Redesigning an antibody Fv against an ArsR family transcriptional regulator

The target is an ArsR family transcriptional regulator: MENKCNCPEELVEGYARKLKVCGHPLRLKMLCLIERQDCCVSELWQCLDQPQPVISQHLAVLKDKGIVDSATEGNKRIYRIVDPFVQNIIAGFDGILPEKSSQ

The starting Fv has a heavy chain (HC) and a light chain (LC), each numbered sequentially: VH: EVQLVESGGGLVQPGGSLRLSCAASGFDLSYYFIHWVRQSPGKGLEWVARIKKSGSSERYADSVKGRFTISADTSKNTAYLQMNSLRAEDTAIYYCSREGRYSGRGFEYWGQGTLVTVSS VL: DIQMTQSPILLSASVGDRVTITCRASQDIHNFLAWYQQRTNGSPRLLIYSASKLASGVPSRFSGSRSGTDFTLTISSLQPEDIADYYCQQDFFTRSTFGAGTKVEIK

Predicted starting complex, target first:
């Protein structure tokens, strides 16, 4: 079952690195908020009840790994998930996470 | 099942006002971005405005900013476009559309459109 | 705003032809590009989202691709029902823009 069942090692390594980055509980919450809202740094830290420097550090990790990108709109910095693999991961929560009115 | 129905179009003089409605059915409007997109006769599509009921989510095209206001009433499952200080170049068919639950995933549902004519 | 340069403006082809329509974004929009079909007197219909993902109910002869800031819609075998206008749309951040459109005709 070599070629048909074998996952390319380079692809698996890349996905594994992205999963490891997303696997931090705070970063995962941030990714869910970014995907569902127009979020700036102040909105994330207030929503997650975390110090601004902590949120900024995690955003820098996500941006350095190419998972998110940002743009300035007025006096706010808006983030978006730009990695297709991570987009699929976060979209996979849509039918799993408990949200009373999401049905 | 999912439907969007626009209404409120008509003939109006320059400088006048109209309010368009987008009645949604088959889904809860509060969880989705709702957009207004217009199309002038013989021209392409132009994005106008969007709203999602949470936070500071209203956005406008530069061509309408300051004149148009998008809003939503979740109790009526309806979005609105208040159009003030109308100009001849605002003449168009106005569509409302629904983006998927996650932004950037395309506008999957569109209404039939409502015609706004701004003419003396 | 991000400009979307769409070409050609008019495309005439025969039934069965492979046709391509292109859009170029004025800056990096990653995969935040959608393609729409609009038939005469109809509302726009989503064909492709996230640059390359086929929307529900869209025939598999439609496909999308991305190379940097260049995006392509391909119809592998043009059918008579594909006579329509086609638009690309960027929706990267908060203000979306559309390409100018491509009219597709059967010659």
């Amino acid at each position: 079952m070599e070629n048909k069942c074998n996952c390319p090692e380079e692809l698996v390594e890349g996905y594994a690195r992205k999963l490891k980055v997303c696997g931090h509980p705070l970063r995962l919450k941030m990714l869910c908020l970014i995907e569902r809202q127009d979020c700036c740094v102040s909105e994330l830290w207030q929503c997650l009840d975390q110090p601004q420097p902590v949120i900024s550090q995690h955003l820098a990790v996500l941006k350095d790994k190419g998972i998110v990108d940002s743009a300035t709109e007025g006096n706010k910095r808006i983030y978006r998930i730009v990695d297709p693999f991570v987009q699929n991961i976060i979209a996979g929560f849509d039918g799993i996470l408990p949200e009373k009115s999401s049905q | 099942e999912v439907q969007l129905v626009e209404s409120g179009g008509g003939l109006v003089q320059p400088g006048g006002s109209l309010r368009l409605s987008c009645a949604a059915s088959g889904f809860d409007l509060s969880y989705y971005f709702i957009h207004w997109v217009r199309q002038s006769p013989g021209k392409g599509l132009e994005w106008v405005a969007r709203i999602k009921k949470s936070g500071s989510s209203e956005r406008y095209a530069d061509s309408v900013k300051g004149r148009f206001t998008i809003s939503a009433d979740t109790s009526k499952n309806t979005a609105y476009l208040q159009m003030n200080s109308l100009r001849a170049e605002d003449t168009a068919i106005y569509y409302c559309s629904r983006e998927g639950r996650y932004s950037g995933r395309g506008f999957e549902y569109w209404g039939q459109g409502t015609l706004v004519t701004v003419s003396s | 705003d991000i400009q979307m340069t769409q070409s050609p403006i008019l495309l005439s082809a025969s039934v069965g032809d492979r046709v391509t329509i292109t859009c170029r974004a004025s800056q990096d929009i990653h995969n935040f590009l959608a393609w729409y079909q609009q038939r005469t007197n109809g509302s726009p219909r989503l064909l492709i989202y996230s640059a390359s993902k086929l929307a529900s109910g869209v025939p598999s002869r439609f496909s999308g691709s991305r190379s940097g800031t260049d995006f392509t819609l391909t119809i592998s075998s043009l059918q008579p029902e594909d006579i329509a206008d086609y638009y690309c749309q960027q929706d990267f951040f908060t203000r979306s823009t559309f390409g100018a459109g491509t009219k597709v005709e059967i010659k």

All structures and effects on binding described here are computed predictions, not measurements.

Round 1. Lysine in place of HC Arg50, threonine in place of HC Ser56, and aspartates in place of LC Asn31 and Thr94 are predicted to destabilize the complex. HC position 50 loses its salt bridge to target Asp38, and the LC positions lose hydrogen bonds to target Gln87 and Glu73. LC Asp94 also puts a negative charge beside that glutamate, probably adding repulsion. The starting design remains the parent sequence.

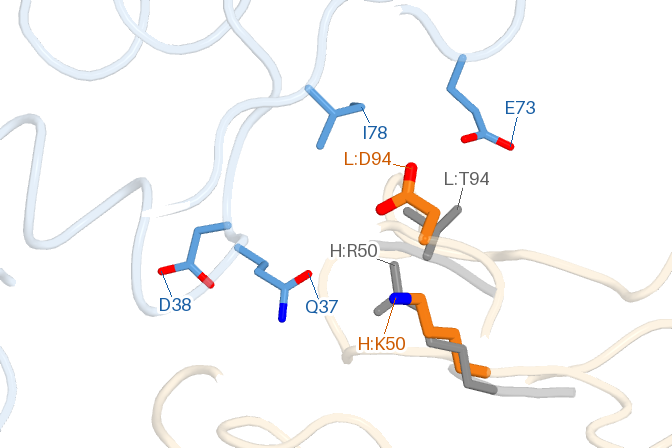
Aspartate in place of LC Thr94 and lysine in place of HC Arg50, with old side chains gray, new ones orange, and target Gln37, Asp38, Glu73 and Ile78 blue. Each close-up shows one of several predicted models, with close polar atoms joined by dashes; only those that persist from model to model count as bonds in the text.

Round 2. Predicted stability is about the same with glutamate in place of HC Arg50, leucine in place of HC Arg59, phenylalanine in place of HC Tyr102 and glycine in place of LC Arg95. Salt bridges to target Asp38 and Glu73 disappear, but the phenylalanine keeps the tyrosine's packing against target Glu35, Arg36, Ala91 and Asp94. New contacts elsewhere may offset the losses. The changes are not kept.

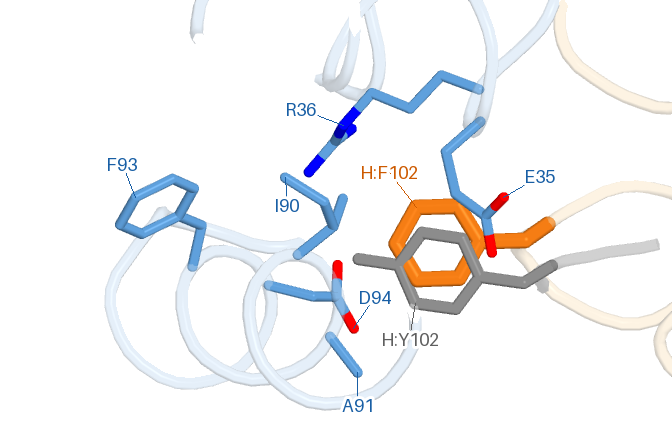
Phenylalanine in place of HC Tyr102, with target Glu35, Arg36, Ala91 and Asp94.

Round 3. Tryptophan in place of HC Tyr102, isoleucine in place of LC His30, tyrosine in place of LC Phe32 and lysine in place of LC Arg95 are predicted to destabilize the complex greatly, and are discarded. The variant cannot be placed reliably on the target, so the cause is unclear. Isoleucine cannot reproduce the histidine's hydrogen bond to target Asp69, and tryptophan may be too bulky.

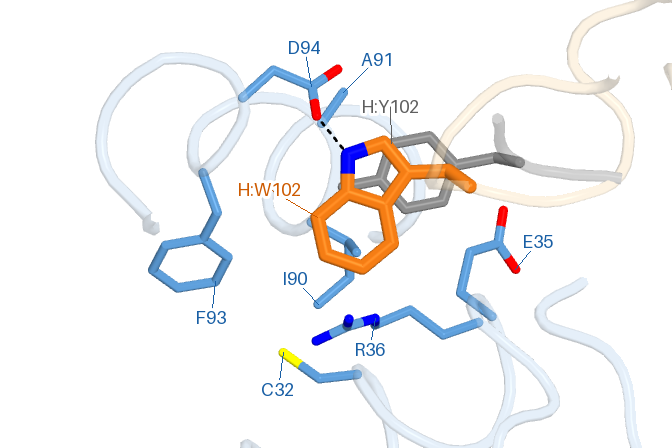
Tryptophan in place of HC Tyr102, with target Glu35, Arg36, Ala91 and Asp94.

Round 4. Isoleucine in place of LC Phe93 has little predicted effect and is not adopted. The ring lies across target residues 69 to 71 and 78 to 80, whereas isoleucine only grazes target Ala71 and Arg80. The contacts do not explain why losing this packing costs so little.

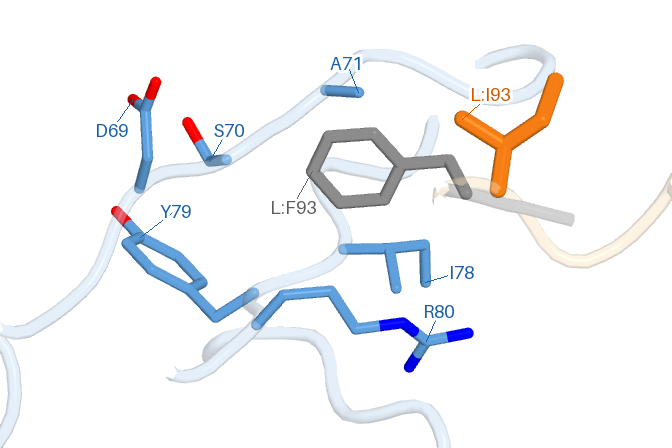
Isoleucine in place of LC Phe93, with target Asp69, Ala71, Ile78 and Arg80.

Round 5. Tyrosine in place of LC Phe32, now on its own, is predicted to stabilize the complex. The ring leaves target Val82 but stays against target Arg80, and the residue gains a hydrogen bond to the backbone of target Ile81, a plausible benefit of the added hydroxyl. The Fv also shifts: HC Lys52 takes over the salt bridge to target Asp38 from HC Arg50, and HC Arg59 releases target Glu73. This variant becomes the parent sequence.

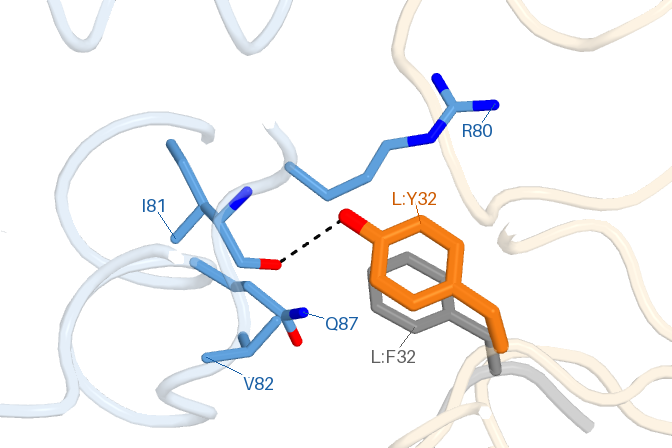
Tyrosine in place of LC Phe32, with target Arg80, Ile81, Val82 and Gln87.

Round 6. Serine in place of HC Asp28 and arginine in place of LC Tyr32 leave predicted stability essentially unchanged. In a shifted complex, the arginine preserves both the packing against target Arg80 and the bond to target Ile81. Its new salt bridge to target Glu35 may balance repulsion from target Arg80. HC position 28 makes no lasting contact either way, and the parent sequence stands.

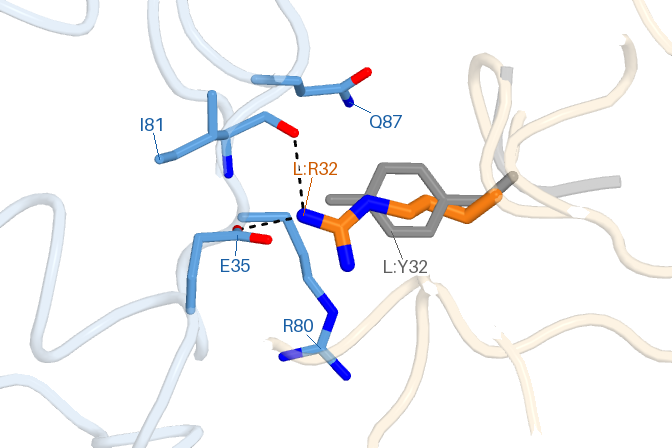
Arginine in place of LC Tyr32, with target Glu35, Arg80, Ile81 and Gln87.

Round 7. Histidines in place of HC Tyr32 and Phe33, methionine in place of HC Lys52 and arginine in place of LC Tyr32 are together predicted to destabilize the complex. Methionine rests against target Gln37 but gives up the lysine's salt bridge to target Asp38 and hydrogen bond to the backbone of target Arg36. This time LC Arg32 sits by target Arg80 without bonding to target Glu35 or Ile81. Either difference could contribute, and the set is dropped.

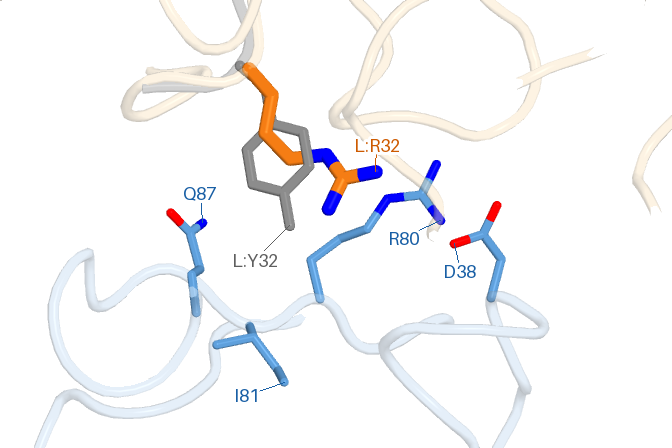
Arginine in place of LC Tyr32, with target Asp38, Arg80, Ile81 and Gln87.

Round 8. A large destabilization is predicted for arginine in place of LC Tyr32 with glycine in place of LC Phe92, and neither is kept. No dependable model of the complex emerges. In the parent sequence, LC Phe92 covers target Asp69, Ala71 and Arg80, so glycine would remove that packing and may also loosen the loop.

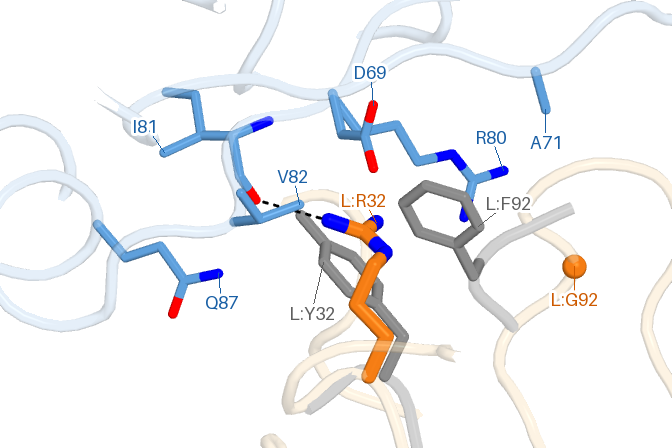
Arginine in place of LC Tyr32 and glycine in place of LC Phe92, with target Asp69, Ala71, Arg80 and Ile81.

Round 9. Leucine in place of HC Phe107 is predicted to destabilize the complex. Neither residue is in sustained contact with the target, yet the Fv moves, losing packing against target Gln37 and the salt bridge to target Asp38 while gaining contacts elsewhere. The phenylalanine may support the shape of CDR-H3, and it is retained.

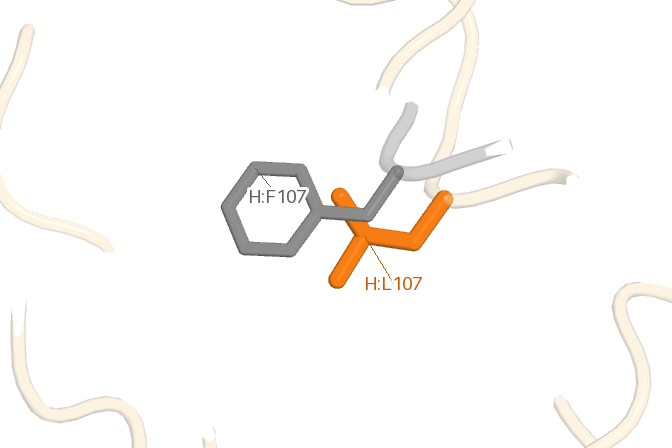
Leucine in place of HC Phe107, with no target residue near enough to show.

Round 10. With proline in place of HC Ser103 and leucine in place of LC Phe93, the complex is predicted to be stabilized. Proline trades a backbone hydrogen bond with target Glu35 for one with target Arg80, adds packing against target Arg36, and may stiffen CDR-H3. Leucine reaches target Ala71, Glu73 and Ile78, where the ring in the parent sequence meets only the alanine. Their contributions cannot be separated, and both enter the parent sequence.

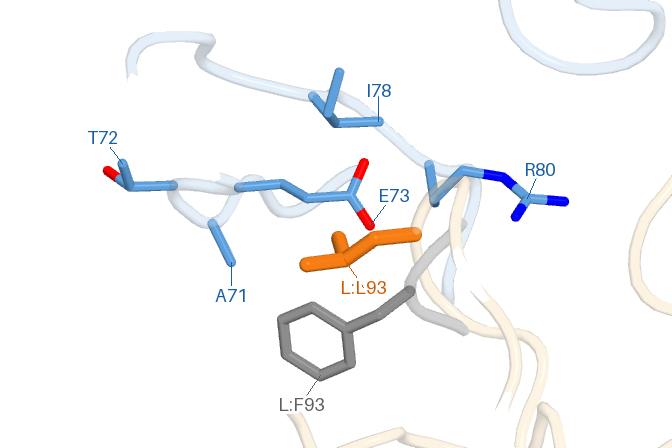
Leucine in place of LC Phe93, with target Ala71, Glu73 and Ile78.

Round 11. Glutamine in place of HC Arg50 and alanine in place of HC Tyr102 are predicted to destabilize the complex severely. Glutamine loses the hydrogen bond to target Gln37. Alanine still meets target Glu35 but no longer target Arg36, Ala91 or Asp94, probably leaving this helical surface poorly covered. The Fv shifts as well, and the pair is rejected.

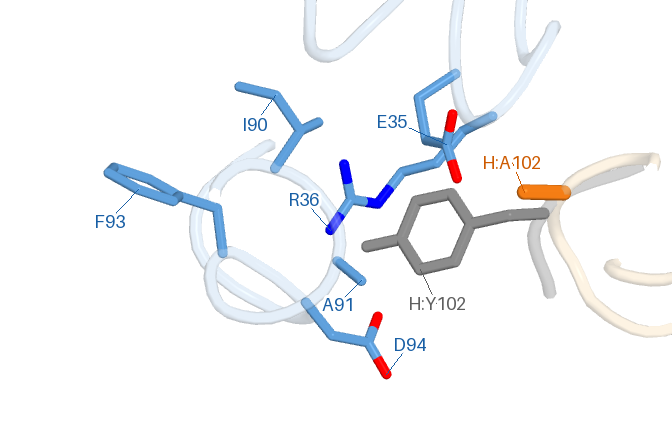
Alanine in place of HC Tyr102, with target Glu35, Arg36, Ala91 and Asp94.

Round 12. A single change, lysine in place of HC Tyr102, is predicted to destabilize the complex. Lysine gains a salt bridge to target Asp94 but loses packing against target Arg36. Nearby, HC Pro103 loses its bond to target Arg80, and HC Arg105 its bonds to target Glu35 and Gln87. The new charge pair apparently does not repay this disturbance, so tyrosine stays.

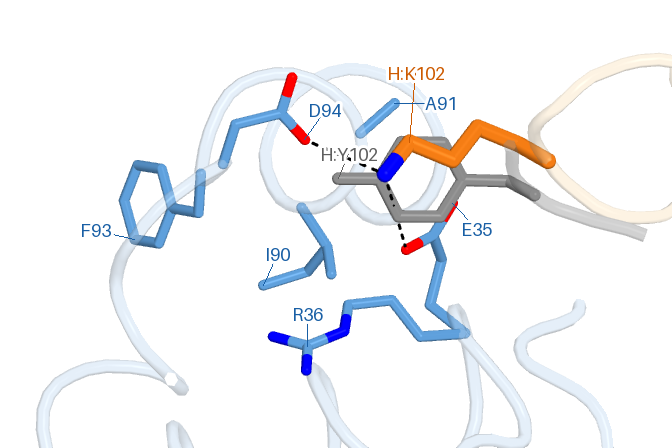
Lysine in place of HC Tyr102, with target Glu35, Arg36, Ala91 and Asp94.

Round 13. Aspartate in place of LC Tyr32 is predicted to destabilize the complex sharply and is set aside. The tyrosine lies against target Arg80 and bonds to target Ile81 and Gln87, while the variant has no trustworthy bound arrangement. Although its charge complements that arginine, aspartate is probably too short to make these contacts.

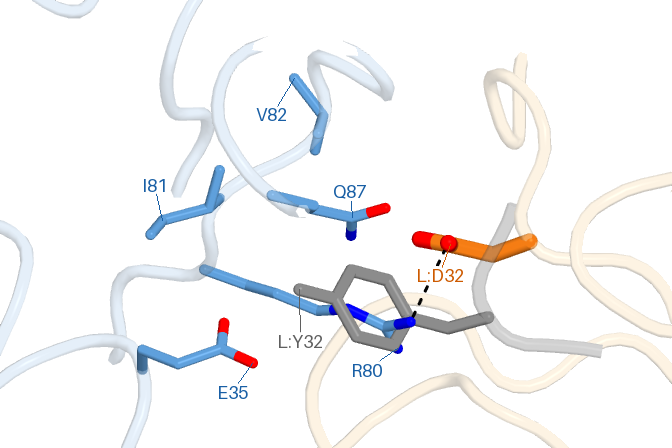
Aspartate in place of LC Tyr32, with target Glu35, Arg80, Ile81 and Gln87.

Round 14. Arginine in place of HC Gly55 is predicted to be roughly neutral. The new CDR-H2 side chain reaches target Asp38, which glycine does not, but forms no salt bridge. Ordering so flexible a residue may cost what the packing gains. The parent sequence is unchanged.

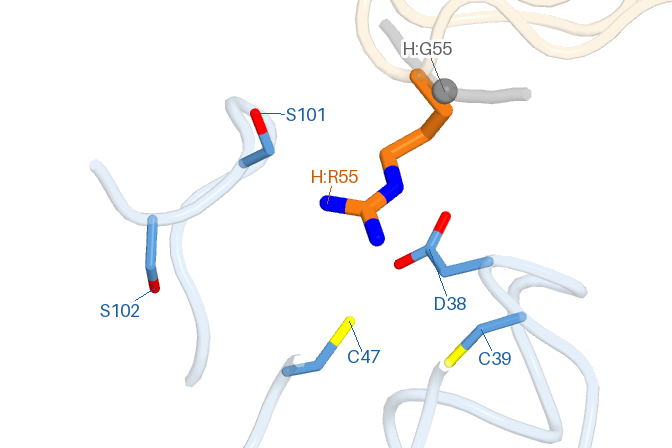
Arginine in place of HC Gly55, with target Asp38, Cys39 and Cys47.

Round 15. For alanine in place of HC Gly104 and tyrosine in place of LC Leu93, the prediction is strong destabilization, and both are dropped. The variant's placement is too uncertain to assign contacts. A methyl group could crowd CDR-H3 where glycine brushes target Arg80, or tyrosine could fit the leucine's site poorly.

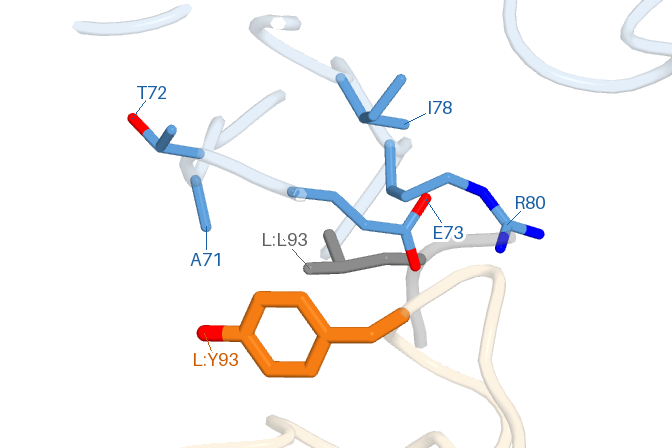
Tyrosine in place of LC Leu93, overlaid on the parent sequence's bound position, with target Ala71, Glu73 and Ile78.

Round 16. In HC, alanine in place of Lys53, valine in place of Gly55, asparagine in place of Ser57 and histidine in place of Tyr102 are predicted to stabilize the complex. Histidine loses contact with target Arg36 but keeps a ring against target Glu35 and Ala91, adding hydrogen bonds to target Glu35, Asp94 and the Ala91 backbone. From previously unengaged positions, valine meets target Asp38 and asparagine bonds to the backbone of target Gln37, while alanine stays clear. These gains seem to outweigh the salt bridges lost by HC Arg101 and Arg105, though no single change can be credited. All four join the parent sequence.

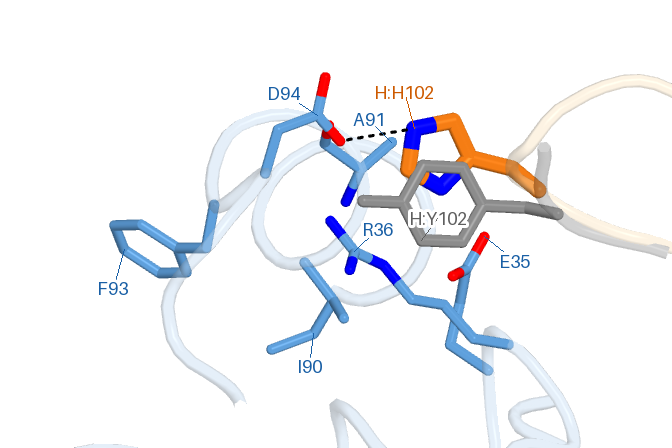
Histidine in place of HC Tyr102, with target Glu35, Arg36, Ala91 and Asp94.

Round 17. Aspartate in place of LC Asn31 with isoleucine in place of LC Phe92 is predicted to destabilize the complex. Isoleucine preserves the packing and backbone bond to target Arg80, whereas aspartate loses the hydrogen bond to target Gln87, as in round 1. That loss is a plausible cause, though not tested alone. Neither change is carried forward.

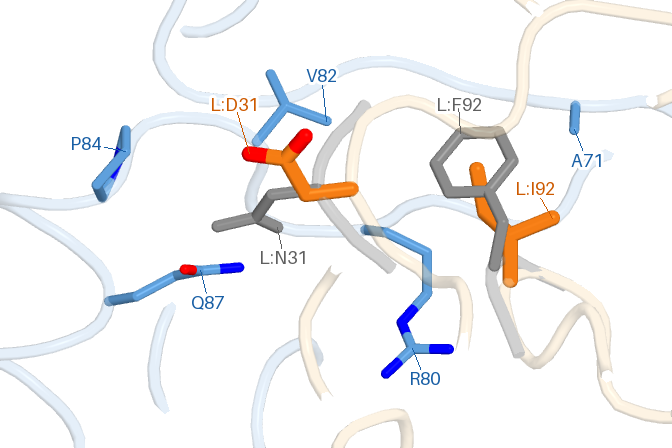
Isoleucine in place of LC Phe92 and aspartate in place of LC Asn31, with target Arg80, Pro84 and Gln87.

Round 18. Lysine in place of HC His102, phenylalanine in place of LC His30, aspartate in place of LC Tyr32 and glutamate in place of LC Arg95 are predicted to destabilize the complex greatly, and are discarded. No reliable structure results, but the lysine and aspartate are each unfavorable alone in earlier rounds. Phenylalanine also cannot keep the hydrogen bond to target Asp69, and glutamate may repel target Glu73.

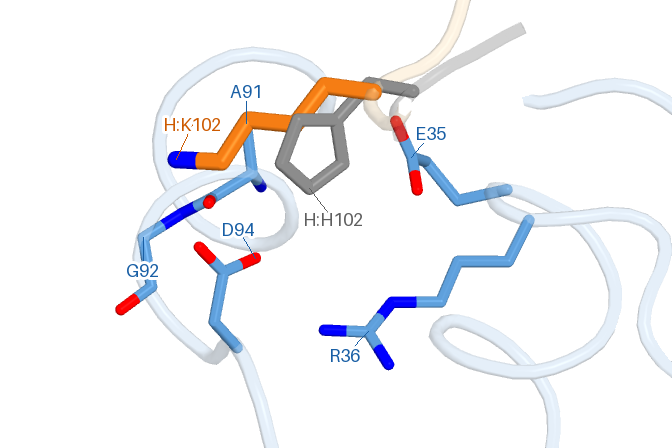
Lysine in place of HC His102, overlaid on the parent sequence's bound position, with target Glu35, Arg36, Ala91 and Asp94.

The best design combines the changes of rounds 5, 10 and 16. Its complex is confidently modelled and predicted to be far more stable than the starting one. Its sequence is: VH: EVQLVESGGGLVQPGGSLRLSCAASGFDLSYYFIHWVRQSPGKGLEWVARIKASVSNERYADSVKGRFTISADTSKNTAYLQMNSLRAEDTAIYYCSREGRHPGRGFEYWGQGTLVTVSS VL: DIQMTQSPILLSASVGDRVTITCRASQDIHNYLAWYQQRTNGSPRLLIYSASKLASGVPSRFSGSRSGTDFTLTISSLQPEDIADYYCQQDFLTRSTFGAGTKVEIK

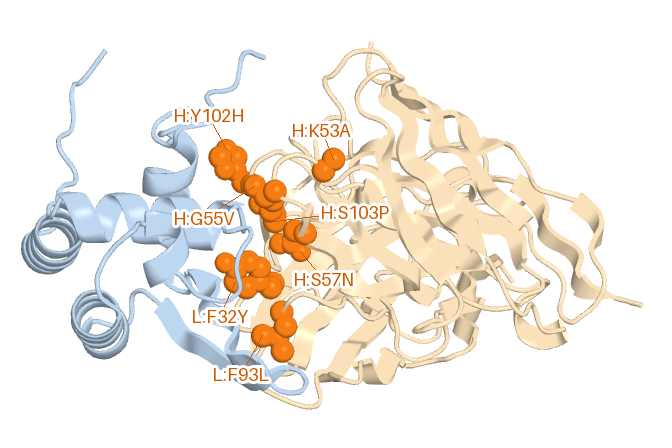
The final complex, with the target pale blue, the Fv pale orange, and side chains that differ from the start as orange spheres.

The predictions favor a binder that surrounds target Arg80 with packing and with backbone hydrogen bonds, the latter from HC Pro103 and LC Asp91 and Phe92. LC position 32 does best with a side chain long enough to lie along that arginine and bond to the backbone of target Ile81, and tyrosine there is the only gain traced to a single change. At HC position 102, facing target Glu35, Ala91 and Asp94, they favor a medium-sized ring, with hydrogen-bonding histidine in the best combination.

Around this core, the favored design has leucine at LC position 93 on the target's strands, and hydrogen-bonding side chains at LC positions 30, 31 and 94 for target Asp69, Gln87 and Glu73. HC Lys52, Val55 and Asn57 engage the loop at target Gln37 and Asp38.

The predictions argue against aspartate at LC position 32, lysine at HC position 102 and leucine in place of HC Phe107. Less certainly, since these come only in combinations, they disfavor alanine or tryptophan at HC position 102, glycine at LC position 92, and acidic residues at LC position 31 or near target Glu73. Overall, they reward close fit and hydrogen bonding more consistently than added salt bridges.